# Recognition of a 2'-5' RNA ligase family protein by a minibinder

An exposed isoleucine, projecting from a helix with arginines nearby, distinguished the site studied on the 2'-5' RNA ligase family protein of Nakamurella sp. A5-74. Its partner was an 82-residue minibinder. All structures and binding outcomes were computed, not measured.

Target sequence: MTVGVVAWPDIELSRAVTAIWRAVADAGCPSLVGTVQIPHLSFVVADSFNGDAVARACGAVPREPIQIDAVTIGVFPGGIVHLGIRPTTALLEEHRRVQAAAAPYLVEPWPYFAPDEWTPHITIAMGLDSDQVSRAVSATLTSLPLSGHLVRGGIEDGDTGHRILLQ

Starting binder sequence: MEVFEDYKDLDDPKGEVEVNGNVAKVYVFPNKKDPGSYIALIVLYDKDDPDDPIYAPAFYKDKEEAERYVDQYVELFEKEYG

In the starting model, the binder's fourth strand ran beside target residues Thr160 to Arg163, its second helix covered target Leu165 and reached Ile11, and its loop aspartates paired with target Arg15 and Arg22. Each trial made replacements in the running best, initially this binder.

## 1. Phe4 to Glu, Pro57 to Met, Gln72 to Leu

Phe4, in the binder's first helix, touched target Gly34, and Gln72 touched target Leu165. Pro57 met target Val36 and hydrogen-bonded through its backbone to Arg163. With these replacements applied, predicted binding was greatly reduced.

No reliable pose emerged, so the responsible replacement could not be identified.

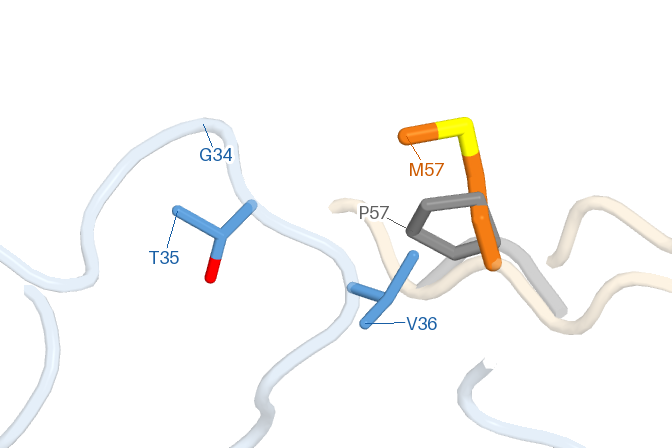
Pro57 to Met, overlaid on the earlier pose near target Gly34, Thr35 and Val36, with the old side chain gray, the new one orange and target residues blue. Each close-up shows one of several predicted models, with close polar atoms joined by dashes; only those that persist from model to model count as bonds in the text.

## 2. Phe59 to Trp, Glu65 to Pro, Tyr69 to Arg

Strand residue Phe59 touched target Val36 and shared a backbone hydrogen bond with Thr160. From the second helix, Glu65 hydrogen-bonded to target His162, and Tyr69 covered target Arg163 and Leu165. The computed outcome for binding was a steep decline.

The binder's placement became uncertain. Proline may have disturbed the helix, and arginine may have been repelled by target Arg163.

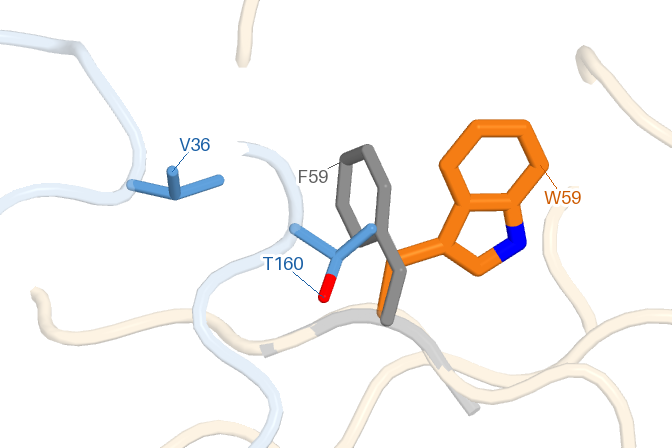
Phe59 to Trp, overlaid on the earlier pose near target Val36 and Thr160.

## 3. Tyr73 to Ile, Glu80 to Ser

Along the binder's second helix, Tyr73 rested on target Leu165 and Glu80 on target Arg152. When the replacements were modeled, the complex was strongly destabilized.

No dependable contacts could be read. Shorter side chains plausibly covered less surface, and serine gave up a charge complementary to the arginine.

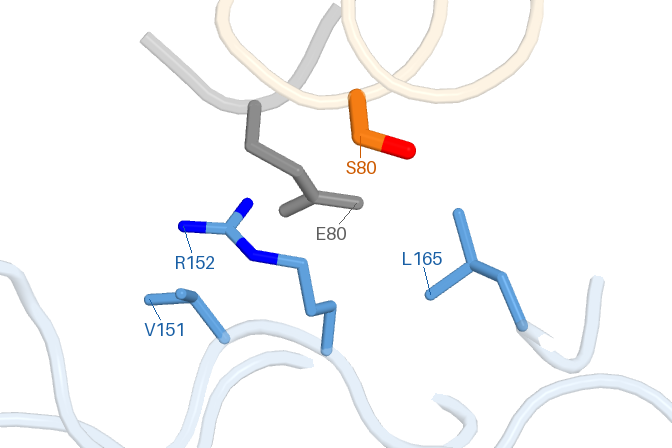
Glu80 to Ser beside target Val151, Arg152 and Leu165.

## 4. Phe59 to Arg, Glu65 to Asp, Leu76 to Gln

Phe59 lay against target Val36, Glu65 bonded to target His162, and helical Leu76 met target Leu165 and Gln167. With all three replaced, binding was expected to be much weaker.

The model offered no trustworthy arrangement. Polar groups probably suited the target's valine and leucine poorly, although aspartate's shorter reach could also have mattered.

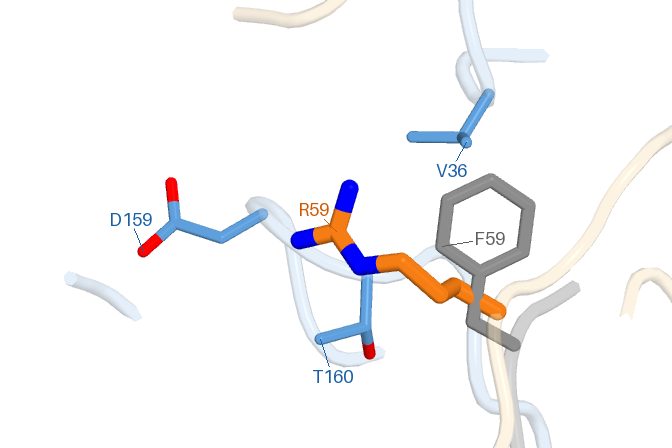
Phe59 to Arg beside target Val36, Asp159 and Thr160.

## 5. Asp49 to Lys, Phe77 to Leu

Loop residue Asp49 formed a salt bridge with target Arg15, while helical Phe77 touched target Ile11. The predicted outcome was essentially no change, and the starting binder remained the running best.

Lys49 found no steady partner, whereas Leu77 preserved the nonpolar contact. Binder Tyr81 lost target Arg152, but the backbone of binder Pro53 bonded to target Arg22, and Glu80 reached target Val151. The salt bridge appeared dispensable, or its loss was offset.

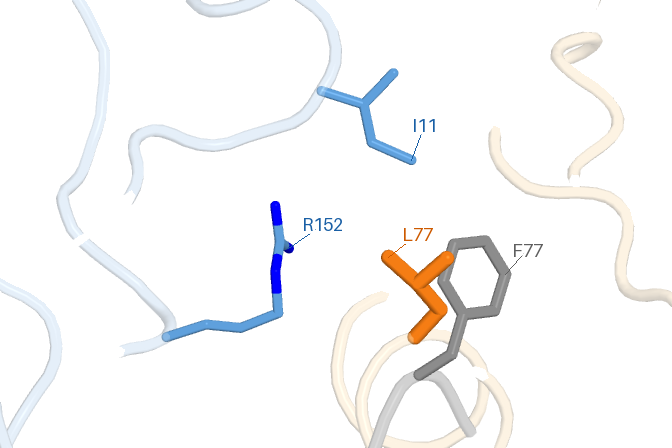
Phe77 to Leu beside target Ile11 and Arg152.

## 6. Tyr69 to Asp, Gln72 to Asp

Both helical residues touched target Leu165, and Tyr69 also met target Arg163. When the aspartates were modeled, the complex was severely destabilized.

No credible pose remained. Short, strongly hydrated carboxylates were probably poor covers for a leucine, even with an arginine nearby.

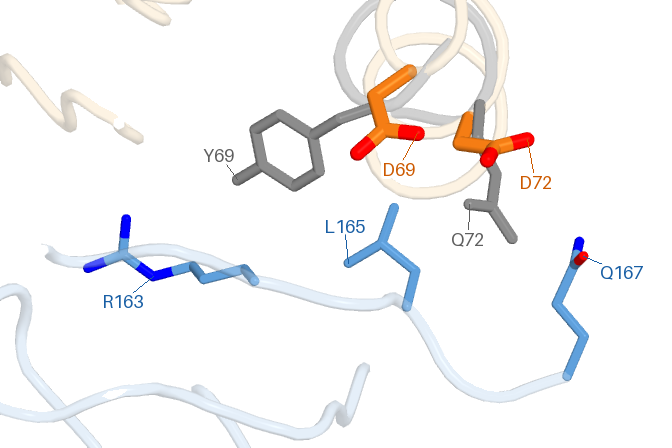
Tyr69 to Asp and Gln72 to Asp, overlaid on the earlier pose near target Arg163, Leu165 and Gln167.

## 7. Asp46 to Asn, Tyr60 to Trp, Glu80 to Tyr

Loop residue Asp46 touched target Ile11 and paired with Arg15. Strand residue Tyr60 met target His162 and bonded to the Arg163 backbone, while Glu80 touched target Arg152. With these replacements applied, predicted binding was reduced.

The binder adopted a different pose. Asn46 grazed target Leu165 and Gln167, Trp60 grazed target Val36, and Tyr80 bonded to target Asp157 while touching His162 and Ile164. These contacts apparently could not compensate for the original arrangement.

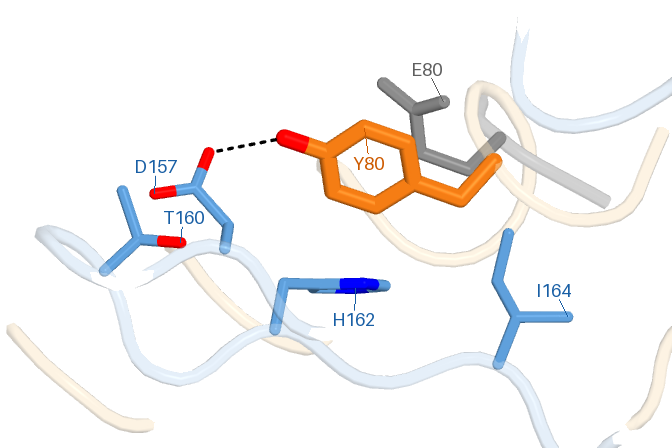
Glu80 to Tyr near target Asp157, Thr160, His162 and Ile164, with the old binder overlaid on the new pose.

## 8. Ala56 to Glu, Tyr60 to Ile

On the binder's fourth strand, Ala56 touched target Ile38, while Tyr60 engaged target His162 and the Arg163 backbone. The computed outcome was a large improvement, and both replacements entered the running best.

Glu56 still touched target Ile38, and Ile60 only brushed target His162 and Arg163. Binder Leu44 gained target Ile11, and Ala58 shifted from target Gly161 to Arg163. Against this, Pro57 left target Val36, Phe59 lost its bond to target Thr160, and Asp46 approached the similarly charged target Glu12.

Isoleucine favors strands and may have let this one settle differently, while glutamate may have suited the arginine-rich site. Neither was tested alone.

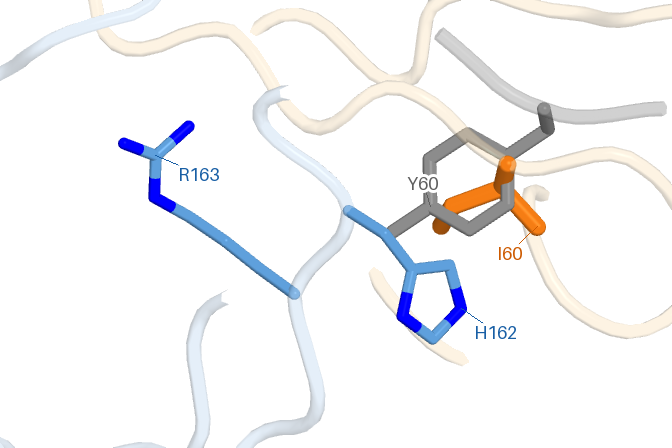
Tyr60 to Ile beside target His162 and Arg163.

## 9. Ala58 to His, Tyr69 to Met, Glu80 to Leu

In the new running best, Ala58 touched target Arg163, Tyr69 spanned target Arg163 to Leu165, and Glu80 met target Val151 and formed a salt bridge with Arg152. With the replacements applied, predicted binding fell sharply.

The pose was unresolved. Crowding by histidine, loss of the broad tyrosine ring and removal of the salt bridge were all possible causes.

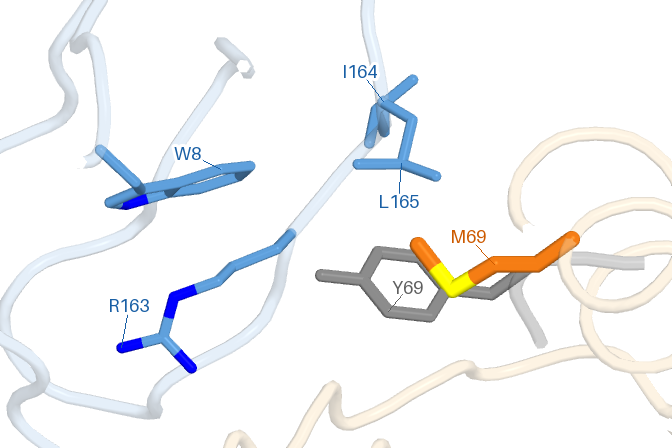
Tyr69 to Met beside target Trp8, Arg163, Ile164 and Leu165.

## 10. Phe59 to Trp, Tyr73 to Phe, Leu76 to Gln

Phe59 touched target Val36 and now shared a backbone bond with Gly161. Tyr73 hydrogen-bonded to target Arg152 and, like Leu76, touched target Leu165. The predicted outcome for binding was a decline.

Trp59 preserved the strand contacts, Phe73 rested on target Arg152, and Gln76 bonded to the backbone of target Leu166. Neither helical position still covered target Leu165, and binder Tyr81 lost its bond to the backbone of target Ile11. The new polar contact seemingly did not repay these combined losses.

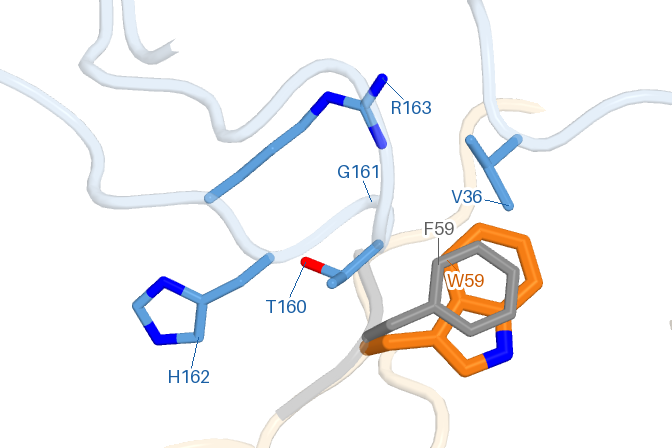
Phe59 to Trp beside target Val36 and Thr160 through Arg163.

## 11. Pro57 to Asn, Leu76 to His

The Pro57 backbone bonded to target Arg163, and Leu76 covered target Leu165. When the replacements were modeled, the complex was greatly destabilized.

Asn57 kept the backbone bond and added another to the same arginine. His76 touched target Arg152 and Gln167 and bonded to the Leu166 backbone. Elsewhere, binder Asn22 left target Ile11, Asp49 stopped resting on target Arg15, and Asp52 lost its salt bridge to target Arg22. Hydrogen bonds must compete with water, so the additions may have been worth less than the contacts surrendered.

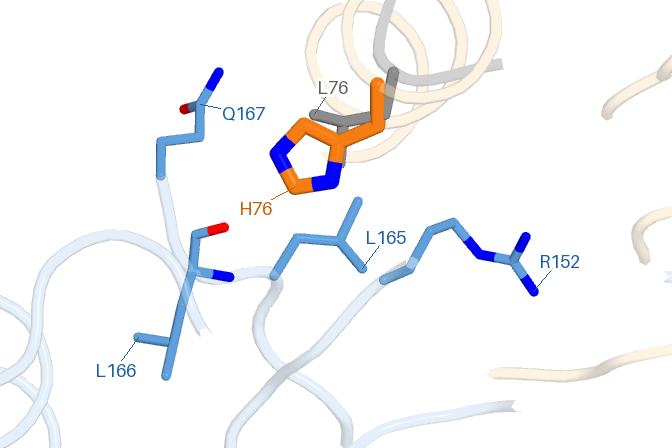
Leu76 to His beside target Arg152, Leu165, Leu166 and Gln167.

## 12. Phe4 to Ser, Ile54 to Val, Tyr73 to Phe

Phe4 touched target Val33 and Gly34, strand residue Ile54 met target Ser14 and Arg15, and Tyr73 engaged target Arg152 and Leu165. With these replacements applied, predicted binding was enhanced, and all three were carried forward.

Ser4 made no lasting contact, Val54 kept both partners, and Phe73 lay against target Arg152 without the former hydrogen bond. Binder Glu80 gained packing against that arginine, while Gln72 left target Gln167. Removing the hydroxyl perhaps helped the charged pair settle, but Phe73 had also appeared in trial 10, and the contacts did not clearly explain the gain.

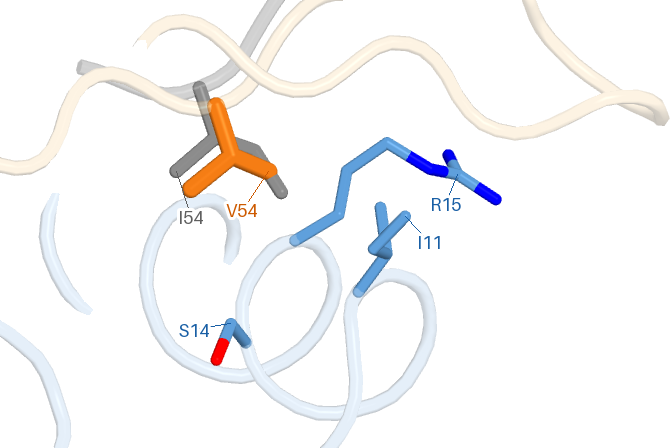
Ile54 to Val beside target Ile11, Ser14 and Arg15.

## 13. Leu44 to Val, Asp46 to Glu, Glu80 to Lys

Leu44, on the third strand, and Asp46 both touched target Ile11. Glu80 met target Val151 and paired with Arg152. The computed outcome was a large decline.

The binder could not be placed reliably. Lysine probably turned attraction to the arginine into repulsion, and the other replacements may have spoiled the fit around the isoleucine.

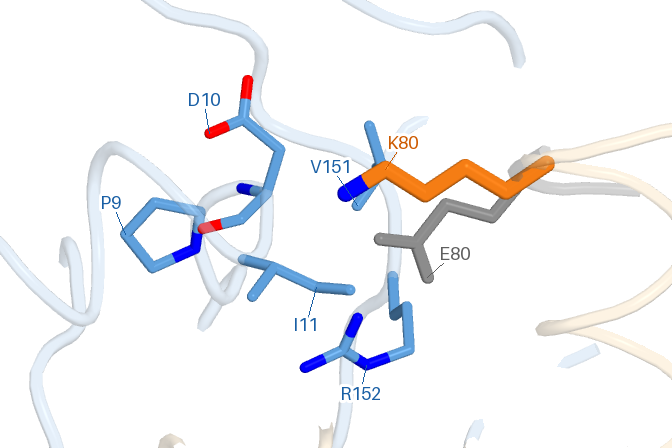
Glu80 to Lys, overlaid on the earlier pose near target Pro9, Asp10, Ile11, Val151 and Arg152.

## 14. Asp46 to Leu, Tyr55 to Asp

Asp46 touched target Ile11 close to the negative charge of Glu12, while Tyr55 only grazed target Ile38. When this pair of replacements was modeled, the complex was strongly destabilized.

No convincing pose was found. Aspartate is a poor strand former, so it may have undermined the binder's fourth strand despite that position's slight contact with the target.

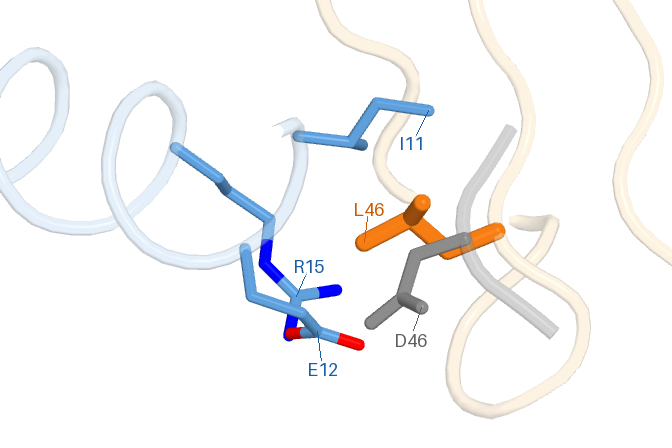
Asp46 to Leu beside target Ile11, Glu12 and Arg15.

## 15. Asp34 to Lys, Asp46 to Leu

Loop residue Asp34 had no regular target partner, and Asp46 sat by target Ile11 and Glu12. With both replaced, binding was expected to be reduced.

Lys34 remained unengaged, while Leu46 touched target Ile11, Glu12 and Arg15. Binder Asp48 no longer lay near target Glu12, and Leu76 gained target Gln167, but Glu80 lost its packing on target Val151 and Arg152. Local repulsion seemed relieved, yet a less negative binder may have matched the site's arginines less well overall.

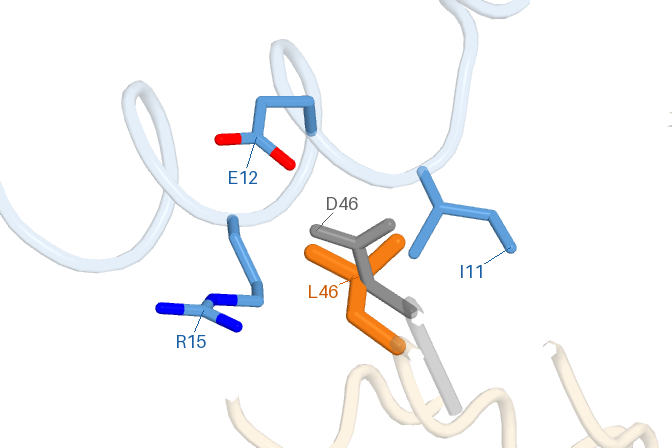
Asp46 to Leu with target Ile11, Glu12 and Arg15.

## 16. Lys25 to Asn, Asp46 to Leu, Ala58 to Ser

Lys25, on the second strand, had no steady target contact. Asp46 touched target Ile11, and Ala58 touched target Arg163. The predicted outcome was a steep decline.

Asn25 stayed unengaged, and Leu46 met target Arg15 instead. Ser58 and the Phe59 backbone bonded to target Arg163, while binder Gln72 and Phe73 reached target Gln167 and Ile11, respectively. Binder Asn22 lost target Ile11, and target Arg15 lost its packing with Asp49 and salt bridge with Asp52. The binder apparently shifted at the expense of its acidic loop.

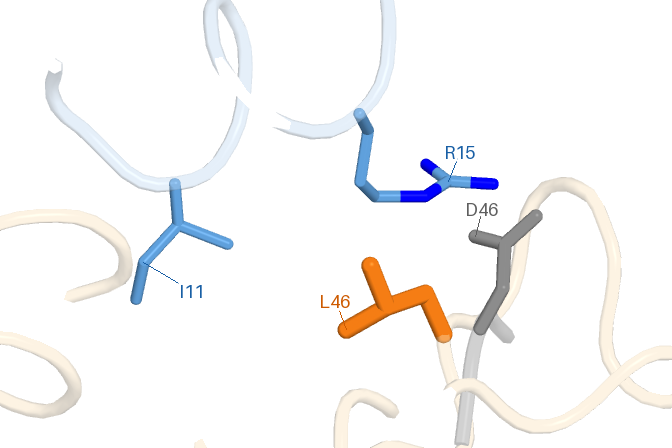
Asp46 to Leu near target Ile11 and Arg15, with the old binder overlaid on the new pose.

## What the predictions favored

The best design came from trial 12 and was predicted to bind far better than the start. It carried Phe4 to Ser, Ile54 to Val, Ala56 to Glu, Tyr60 to Ile and Tyr73 to Phe.

Final binder sequence: MEVSEDYKDLDDPKGEVEVNGNVAKVYVFPNKKDPGSYIALIVLYDKDDPDDPVYEPAFIKDKEEAERYVDQFVELFEKEYG

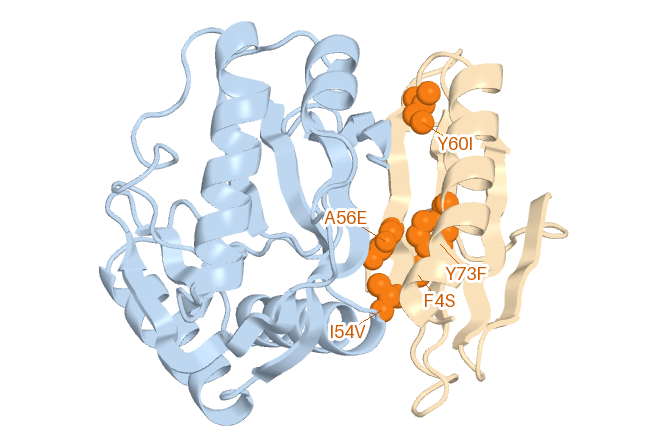
The whole final complex, with the target pale blue, the binder pale orange and side chains differing from the start as orange spheres.

The predictions favored nonpolar cover for target Ile11 and Leu165. Binder Leu44 and Tyr81 met the isoleucine, flanked by Asn22 and Asp46, while aromatic Tyr69 and aliphatic Leu76 covered the leucine. Along the binder's fourth strand, Pro57 and Phe59 supplied backbone bonds to target Arg163 and Gly161, accompanied by compact nonpolar side chains at 54, 58 and 60.

They also favored acids facing the target's arginines. Binder Asp49 and Asp52 paired with target Arg15, and Asp52 also with Arg22. In the final model, binder Glu56 and Glu80 both paired with target Arg152, against which Phe73 rested.

Because replacements came in groups, individual preferences remained inferences. The predictions disfavored designs that gave up binder Asp46, Tyr69 or Glu80, put proline in the second helix, or traded the nonpolar contact of Leu76 for a hydrogen bond.